Client: A tryptophan on a helix, flanked by charged residues, marks this site on a rhodanese-like domain-containing protein from unclassified Cyanobacteriota. The binder is an antibody Fv.

The target sequence is: MSGTQATADELLRRLNWGEPALTIIDARSRQSFNAERITGAMSRDQINEATASLEHQRDIYVYGDGADDATEVVNQLRQAGYQKVALLQGGLSAWKAIGGPTEGVEAFSSPAGAKV

The starting design is: VH: EVQLQESGPSLVKPSQTLSLTCSVTGDSISNNFVSWIRKFPGNKLEYMGYISSTGTAYYHPSLKSRISITRDTSKNQYYLQLNSVTTEDTATYYCARGDLDYWGQGTSVTVSS VL: DIVLTQSPATLSVTPGDSVSLSCRASQSVSRMLHWYQQKSHESPRLLIKYAKRLQSGIPSRFSGSGSGTDFTLSINSVETEDFGMYFCQQDKTKLDTFGGGTKLEIK

The predicted pose of the binder on its target:
Amino acid sequence: MSGTQATADELLRRLNWGEPALTIIDARSRQSFNAERITGAMSRDQINEATASLEHQRDIYVYGDGADDATEVVNQLRQAGYQKVALLQGGLSAWKAIGGPTEGVEAFSSPAGAKV
Amino acid sequence: EVQLQESGPSLVKPSQTLSLTCSVTGDSISNNFVSWIRKFPGNKLEYMGYISSTGTAYYHPSLKSRISITRDTSKNQYYLQLNSVTTEDTATYYCARGDLDYWGQGTSVTVSS
Amino acid sequence: DIVLTQSPATLSVTPGDSVSLSCRASQSVSRMLHWYQQKSHESPRLLIKYAKRLQSGIPSRFSGSGSGTDFTLSINSVETEDFGMYFCQQDKTKLDTFGGGTKLEIK
Repeated sequence: MSGTQATADELLRRLNWGEPALTIIDARSRQSFNAERITGAMSRDQINEATASLEHQRDIYVYGDGADDATEVVNQLRQAGYQKVALLQGGLSAWKAIGGPTEGVEAFSSPAGAKV
Repeated sequence: EVQLQESGPSLVKPSQTLSLTCSVTGDSISNNFVSWIRKFPGNKLEYMGYISSTGTAYYHPSLKSRISITRDTSKNQYYLQLNSVTTEDTATYYCARGDLDYWGQGTSVTVSS
Repeated sequence: DIVLTQSPATLSVTPGDSVSLSCRASQSVSRMLHWYQQKSHESPRLLIKYAKRLQSGIPSRFSGSGSGTDFTLSINSVETEDFGMYFCQQDKTKLDTFGGGTKLEIK
């Protein structure tokens, strides 16, 4: 039922605004992450190193292709003491639907990515 | 169906603190990003700030020293506090859901002696 | 600050006319430009997000176009319920701003 969720619109505004202390975690596979990810995201593979250095007050947004992997990562972070953790509704697909910037190997080769 | 309703005093004296409540029905505020906007006499709209779904607030720089935006997820409410008001703060105040698709009805606040 | 300039300030039309409302930004806002309608004694209503995305429940006679600095809201065959104020808004920067509005009124 409940759980902190955020829209792609929320994240896009905060990134455009240059807000400090935002962390974006990609809960998908390493292969998916390398192909295309939200600009500035880190892979879930880096969570253990990240939790060793990230302040517990950081805003953390977690996304996947679907909710299952993202929820697992959110729960892991909350159990590690992070309180400002939100699941990004609709994952990378919702991000791309509103024109959010991406990076990765395929982010520059797409015909859709060539438009202004 | 999501609804937002602003409430609070309609008259505040200069130098006092304006405190407004935004009550939300039809959705949990832990899933929402809420903005506060005010409309001055003369139909000028000003974005005041927001509180994110994670509970982090941001304030327009011109208001940053006077404004506080908070929430209580157990009451499903957001709060706006504006300190040291002047007559220039007279406006209709709105709370609006994150992508500004749902606005409250607005509450008119007059700052006058 | 990004200034949004809406023109014309007032547009007088007969129901059935097709109209275009302009919003010009002082610097590029990319697609981060949104359109609202506000009728007398009502709250603003979101019509168009990201320049062109028609919102659920908004009649198809409304459409948006533009990118960067020049944006247009179009209304095909204005209906009596469409009269009121129209605002553009940008959220590309921290200093969200609204345009001064265009009043659409009956001729």

How do they meet?

Consultant: The structures and outcomes here are computed, so they are plausible but untested by experiment. Numbering runs sequentially along each chain; binder residues carry VH or VL, and the rest are the target's. That tryptophan, W17, lies against VH Y47, VH Y50, VH Y58 and the CDR3 loop of VL. Nearby are basic R13 and R14 and acidic D9, E10 and E19. The CDR2 loop of VH also reaches D59 and K84.

Client: With that as the baseline, what does VH S52E do?

Consultant: The mutant is predicted to bind far worse. The CDR2 serine rests against R14, whereas with glutamate the antibody has no reliable placement. An acid beside arginine sounds attractive, but the longer side chain may not fit.

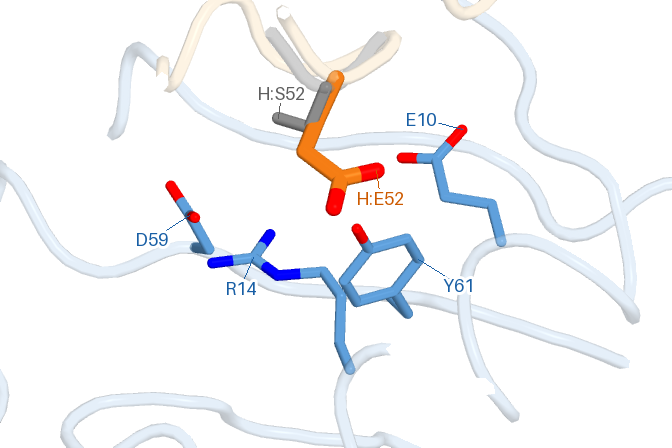
VH S52E, with the old side chain gray, the new one orange, and target residues E10, R14, D59 and Y61 blue. Throughout, dashed lines are the polar contacts of just the one model drawn; the text goes by what most predictions agree on, which may be fewer bonds.

Client: What about VH F33H together with VH Y58N?

Consultant: This pair is superior by the score and becomes the baseline. In CDR1, histidine keeps phenylalanine's contact with E10 but not with R13. In CDR2, asparagine touches E19 as well as W17. Elsewhere, VH Y50 gains packing against R13 and VH T54 a hydrogen bond to R14, while VL loses hydrogen bonds to W17 and I98 and gains one to N16. Neither change can take the credit alone.

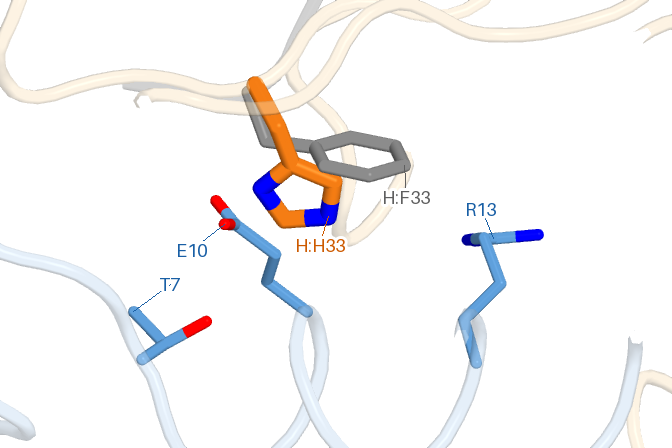
VH F33H beside target residues T7, E10 and R13.

Client: How does VH Y50R fare?

Consultant: It is expected to be a much weaker binder. This CDR2 tyrosine spreads across R13, R14, W17 and E19, hydrogen-bonding to the last. Arginine retains W17 and forms a salt bridge with E19, but puts positive charge near R13. Repulsion and lost packing probably outweigh the new bridge.

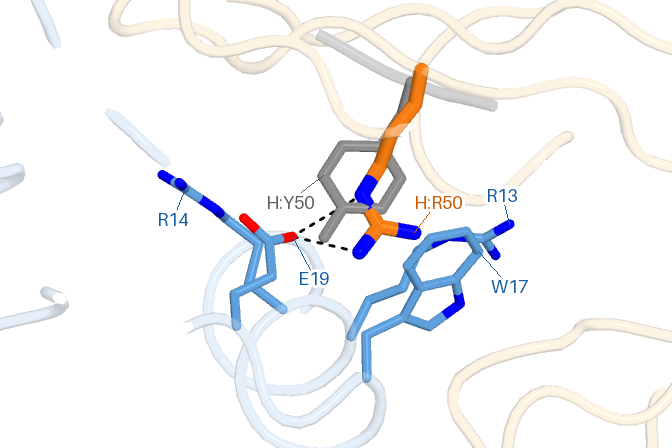
VH Y50R among target residues R13, R14, W17 and E19.

Client: And VH T54L combined with VL K94L?

Consultant: The mutant is about level by the score, so the baseline stays. VH L54 trades threonine's hydrogen bonds to R14 and D59 for broader packing over D59, Y61 and K84 through A86. VL L94 still touches W17 but lacks the backbone hydrogen bonds to N16 and W17. Added nonpolar contact may offset the lost bonds, though the separate effects are unknown.

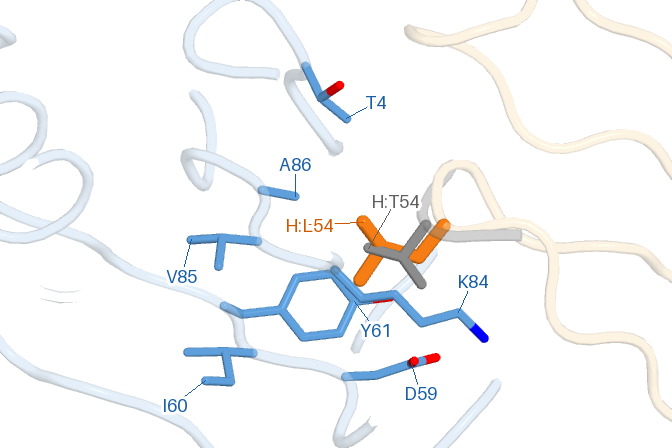
VH T54L with target residues including D59, Y61, K84, V85 and A86.

Client: What happens with VL K94W?

Consultant: It is predicted to bind worse. Like lysine at this CDR3 position, tryptophan leans on W17 and bonds backbone to backbone with N16, but the backbone hydrogen bond to W17 disappears. The bulky ring may nudge the loop out of line.

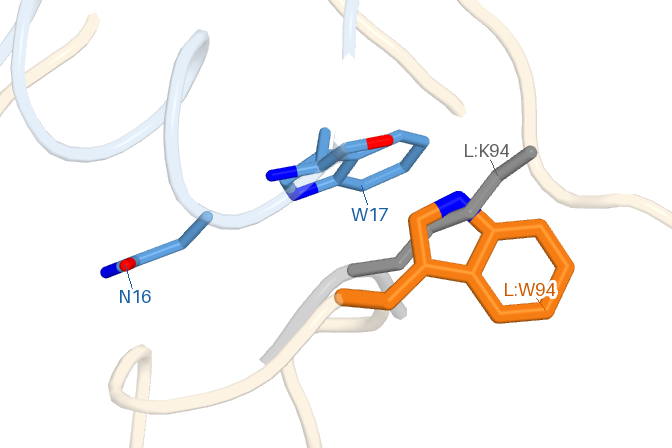
VL K94W next to target residues N16 and W17.

Client: Suppose VH S52D comes with VH G98R?

Consultant: That mutant is far inferior by the score. In the baseline, the serine hydrogen-bonds to R14 and the CDR3 glycine makes a backbone hydrogen bond to R13. The mutant has no trustworthy docked arrangement, so its contacts are unknown. Crowding near R14 or repulsion from R13 could contribute.

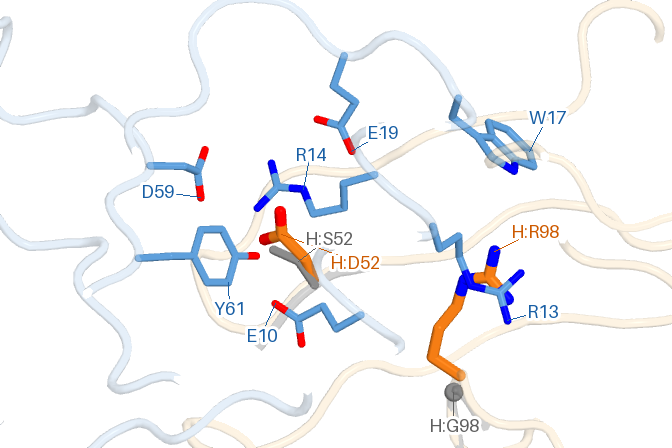
VH S52D and VH G98R laid onto the baseline's pose, with target residues including E10, R13, R14 and W17.

Client: And VH S52R by itself?

Consultant: A much weaker binder is expected. Serine's close fit against R14 gives way to a complex that cannot be placed with confidence. Since replacements of either charge fare badly, the likely need is for a small, neutral side chain.

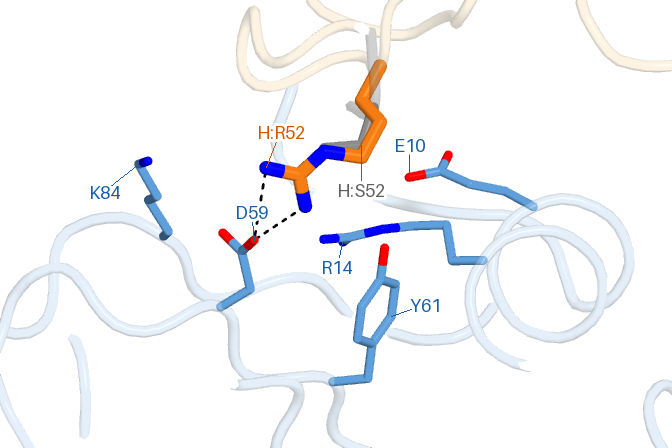
VH S52R near target residues E10, R14, D59, Y61 and K84.

Client: How does VH Y50H compare with the baseline?

Consultant: It is inferior by the score. Histidine preserves the W17 contact and the E19 hydrogen bond, but no longer lies against R13 and R14. The smaller ring apparently cannot cover the surface that tyrosine does, and the hydrogen bond alone seems insufficient.

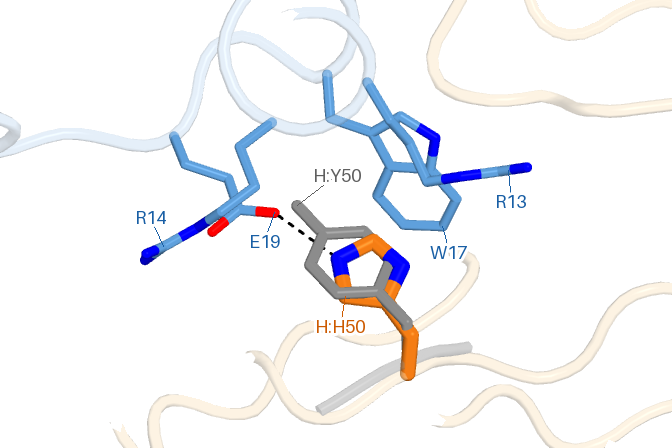
VH Y50H with target residues R13, R14, W17 and E19.

Client: What does VH S53Q give?

Consultant: It is predicted to bind much worse. This CDR2 serine holds E10 through both backbone and side-chain hydrogen bonds, while glutamine only grazes E10 and Y61. A short hydroxyl side chain can grip a carboxylate together with the neighbouring backbone, and glutamine is probably too long for that.

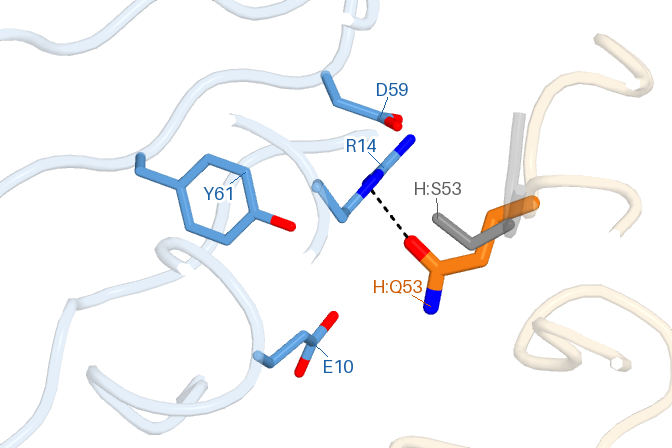
VH S53Q, with the old binder laid onto the new pose, near target residues E10, R14, D59 and Y61.

Client: What about VH T56Y?

Consultant: By the score, it is far inferior. Threonine, also in CDR2, touches R14 and hydrogen-bonds to D59 and K84. Tyrosine rests on R14 and E19 with neither bond, and VH N58 loses its E19 contact. The ring seems to abandon a polar anchor while displacing a neighbour.

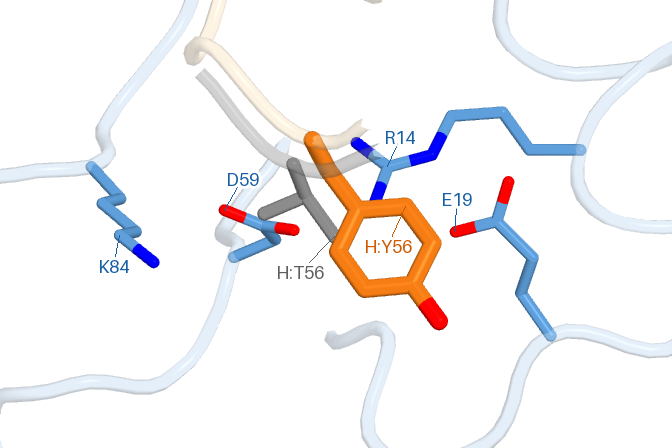
VH T56Y among target residues R14, E19, D59 and K84.

Client: How does VH H33I turn out?

Consultant: This mutant is predicted to bind better and becomes the baseline. Isoleucine stays against E10 and adds a backbone hydrogen bond to it. VH D99 loses its unfavourable closeness to D9 and forms a salt bridge with R13, while VL K49 pairs with D9. The benefit may therefore be largely indirect, through better charge matching.

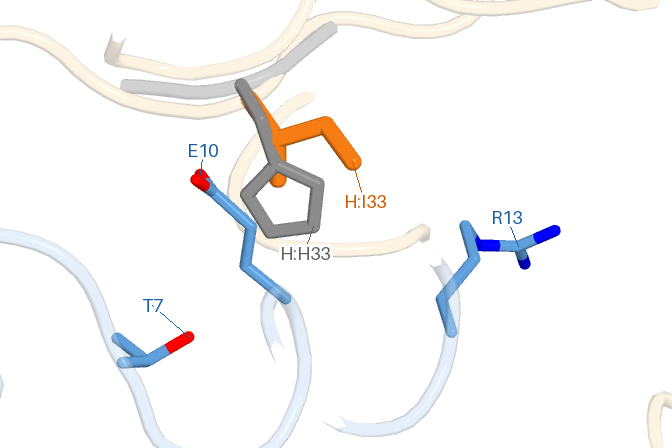
VH H33I beside target residues T7, E10 and R13.

Client: And VL D91N?

Consultant: It is expected to be a stronger binder, and the change joins the baseline. The CDR3 aspartate has a backbone hydrogen bond to N16; asparagine only brushes R13 and N16, and VL K92 makes such a bond instead. These contacts do not really explain the gain. One possibility is that a neutral amide costs less to shield from water.

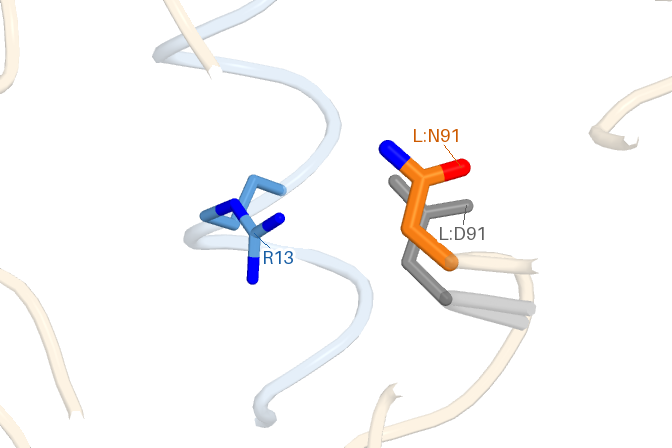
VL D91N near target residue R13.

Client: What if VH Y50N is paired with VL Y50L?

Consultant: The pair is predicted to bind far worse. VH N50 scarcely reaches R13 and W17, and loses R14 and the E19 hydrogen bond. In the other chain's CDR2, VL L50 keeps I98 but gives up packing and hydrogen bonding with D9. The other VH Y50 mutants suggest that this tyrosine matters here too, but the VL change's share is unknown.

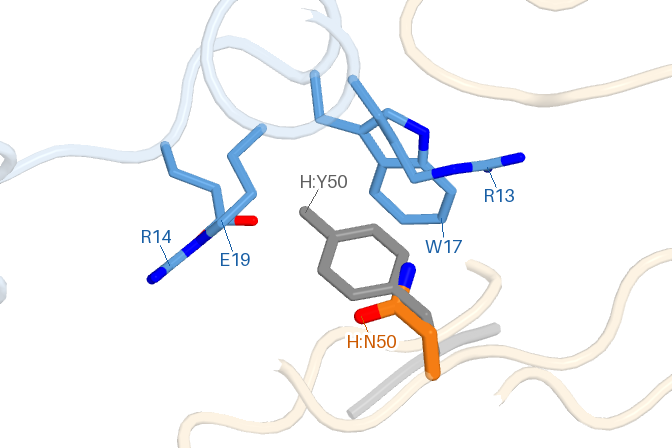
VH Y50N with target residues R13, R14, W17 and E19.

Client: What does the reversion VH N58Y do?

Consultant: It yields what is expected to be a weaker binder, so asparagine stays. Both side chains touch W17 and E19, leaving no obvious local explanation. Further off, VL loses hydrogen bonds to A97 and N16 and gains one to W17, so the larger ring may shift how the Fv sits. This isolates a preference for asparagine in the present baseline.

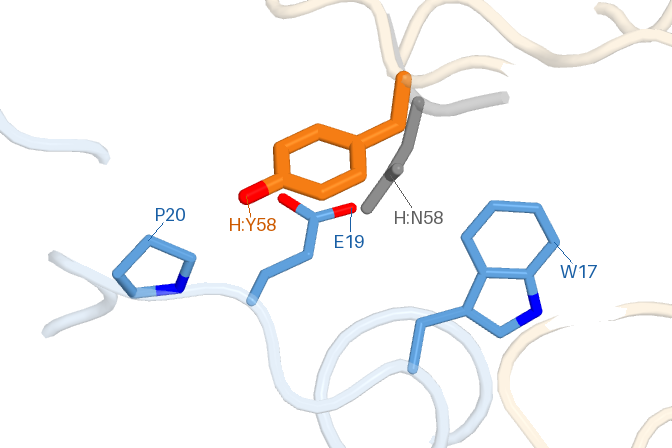
VH N58Y beside target residues W17, E19 and P20.

Client: How about VH N32G?

Consultant: It is predicted to bind about as well, and the baseline is unchanged. The CDR1 asparagine only skims Q5 and E10, and glycine makes no lasting contact, which fits a position at the edge of the interface.

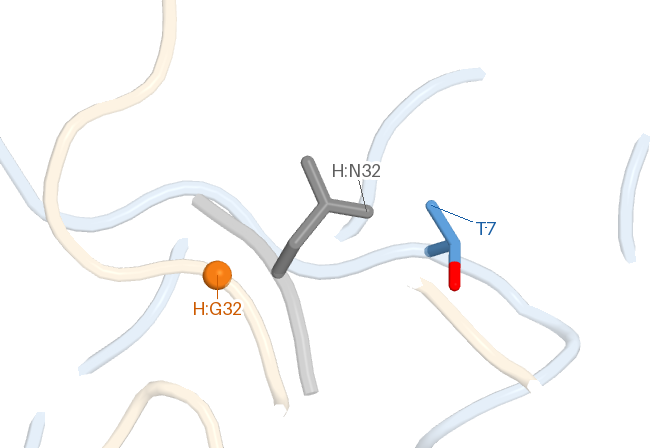
VH N32G near target residue T7.

Client: And VH I33L with VL M32L?

Consultant: They leave the score essentially unchanged and are not kept. VH L33 retains E10, with a backbone hydrogen bond to it, and also reaches R13. In VL's CDR1, methionine's packing against L12 fades to leucine's glancing contact with L12 and N16, and VL R31 loses its bond to A97. The changes may cancel, or each may matter little.

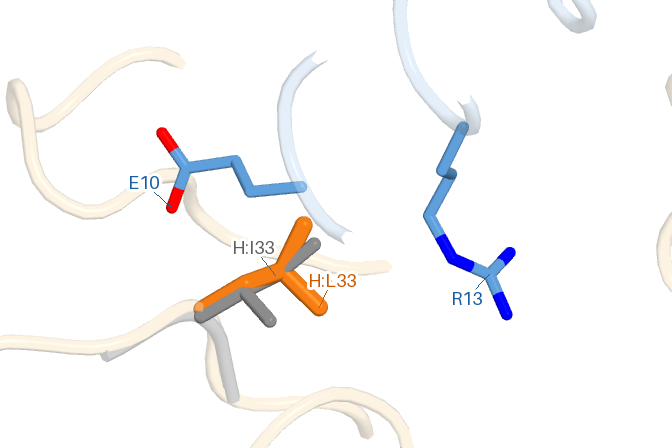
VH I33L next to target residues E10 and R13.

Client: Which design is best overall?

Consultant: The one carrying VH F33I, VH Y58N and VL D91N. It is predicted to bind far better than the starting design, and its interface is modelled with confidence.

Its sequence is: VH: EVQLQESGPSLVKPSQTLSLTCSVTGDSISNNIVSWIRKFPGNKLEYMGYISSTGTANYHPSLKSRISITRDTSKNQYYLQLNSVTTEDTATYYCARGDLDYWGQGTSVTVSS VL: DIVLTQSPATLSVTPGDSVSLSCRASQSVSRMLHWYQQKSHESPRLLIKYAKRLQSGIPSRFSGSGSGTDFTLSINSVETEDFGMYFCQQNKTKLDTFGGGTKLEIK

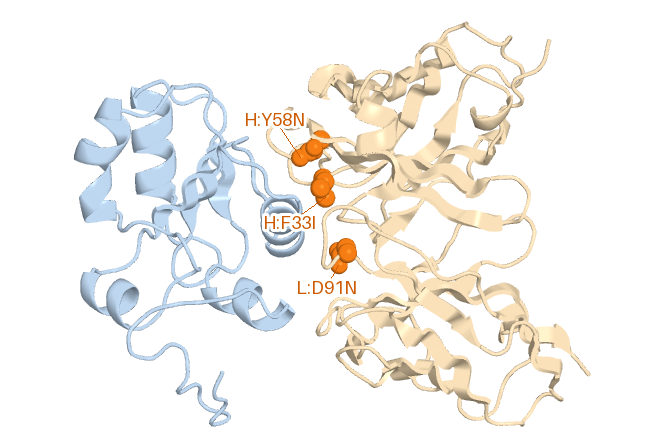
The final complex, with the target pale blue, the binder pale orange, and side chains that differ from the start as orange spheres.

Client: So what does this target want from a binder?

Consultant: The predictions favor a VH CDR2 with one broad aromatic residue and several small polar ones. VH Y50 covers R13, R14 and W17 while bonding to E19. VH S52 fits against R14, VH S53 holds E10, and VH T56 links D59 and K84.

Around that core, they favor isoleucine over histidine at VH 33, asparagine over tyrosine at VH 58, and asparagine over aspartate at VL 91. The best model pairs R13 with VH D99 and VL D96, pairs D9 with VL K49, and offers VL CDR3 backbone hydrogen bonds to N16 and W17.

They argue against charged residues at VH 52, longer or bulkier ones at VH 53 and VH 56, smaller or positive replacements for VH Y50, and tryptophan at VL 94. An extra charge or ring is not expected to pay here when it costs an existing close fit.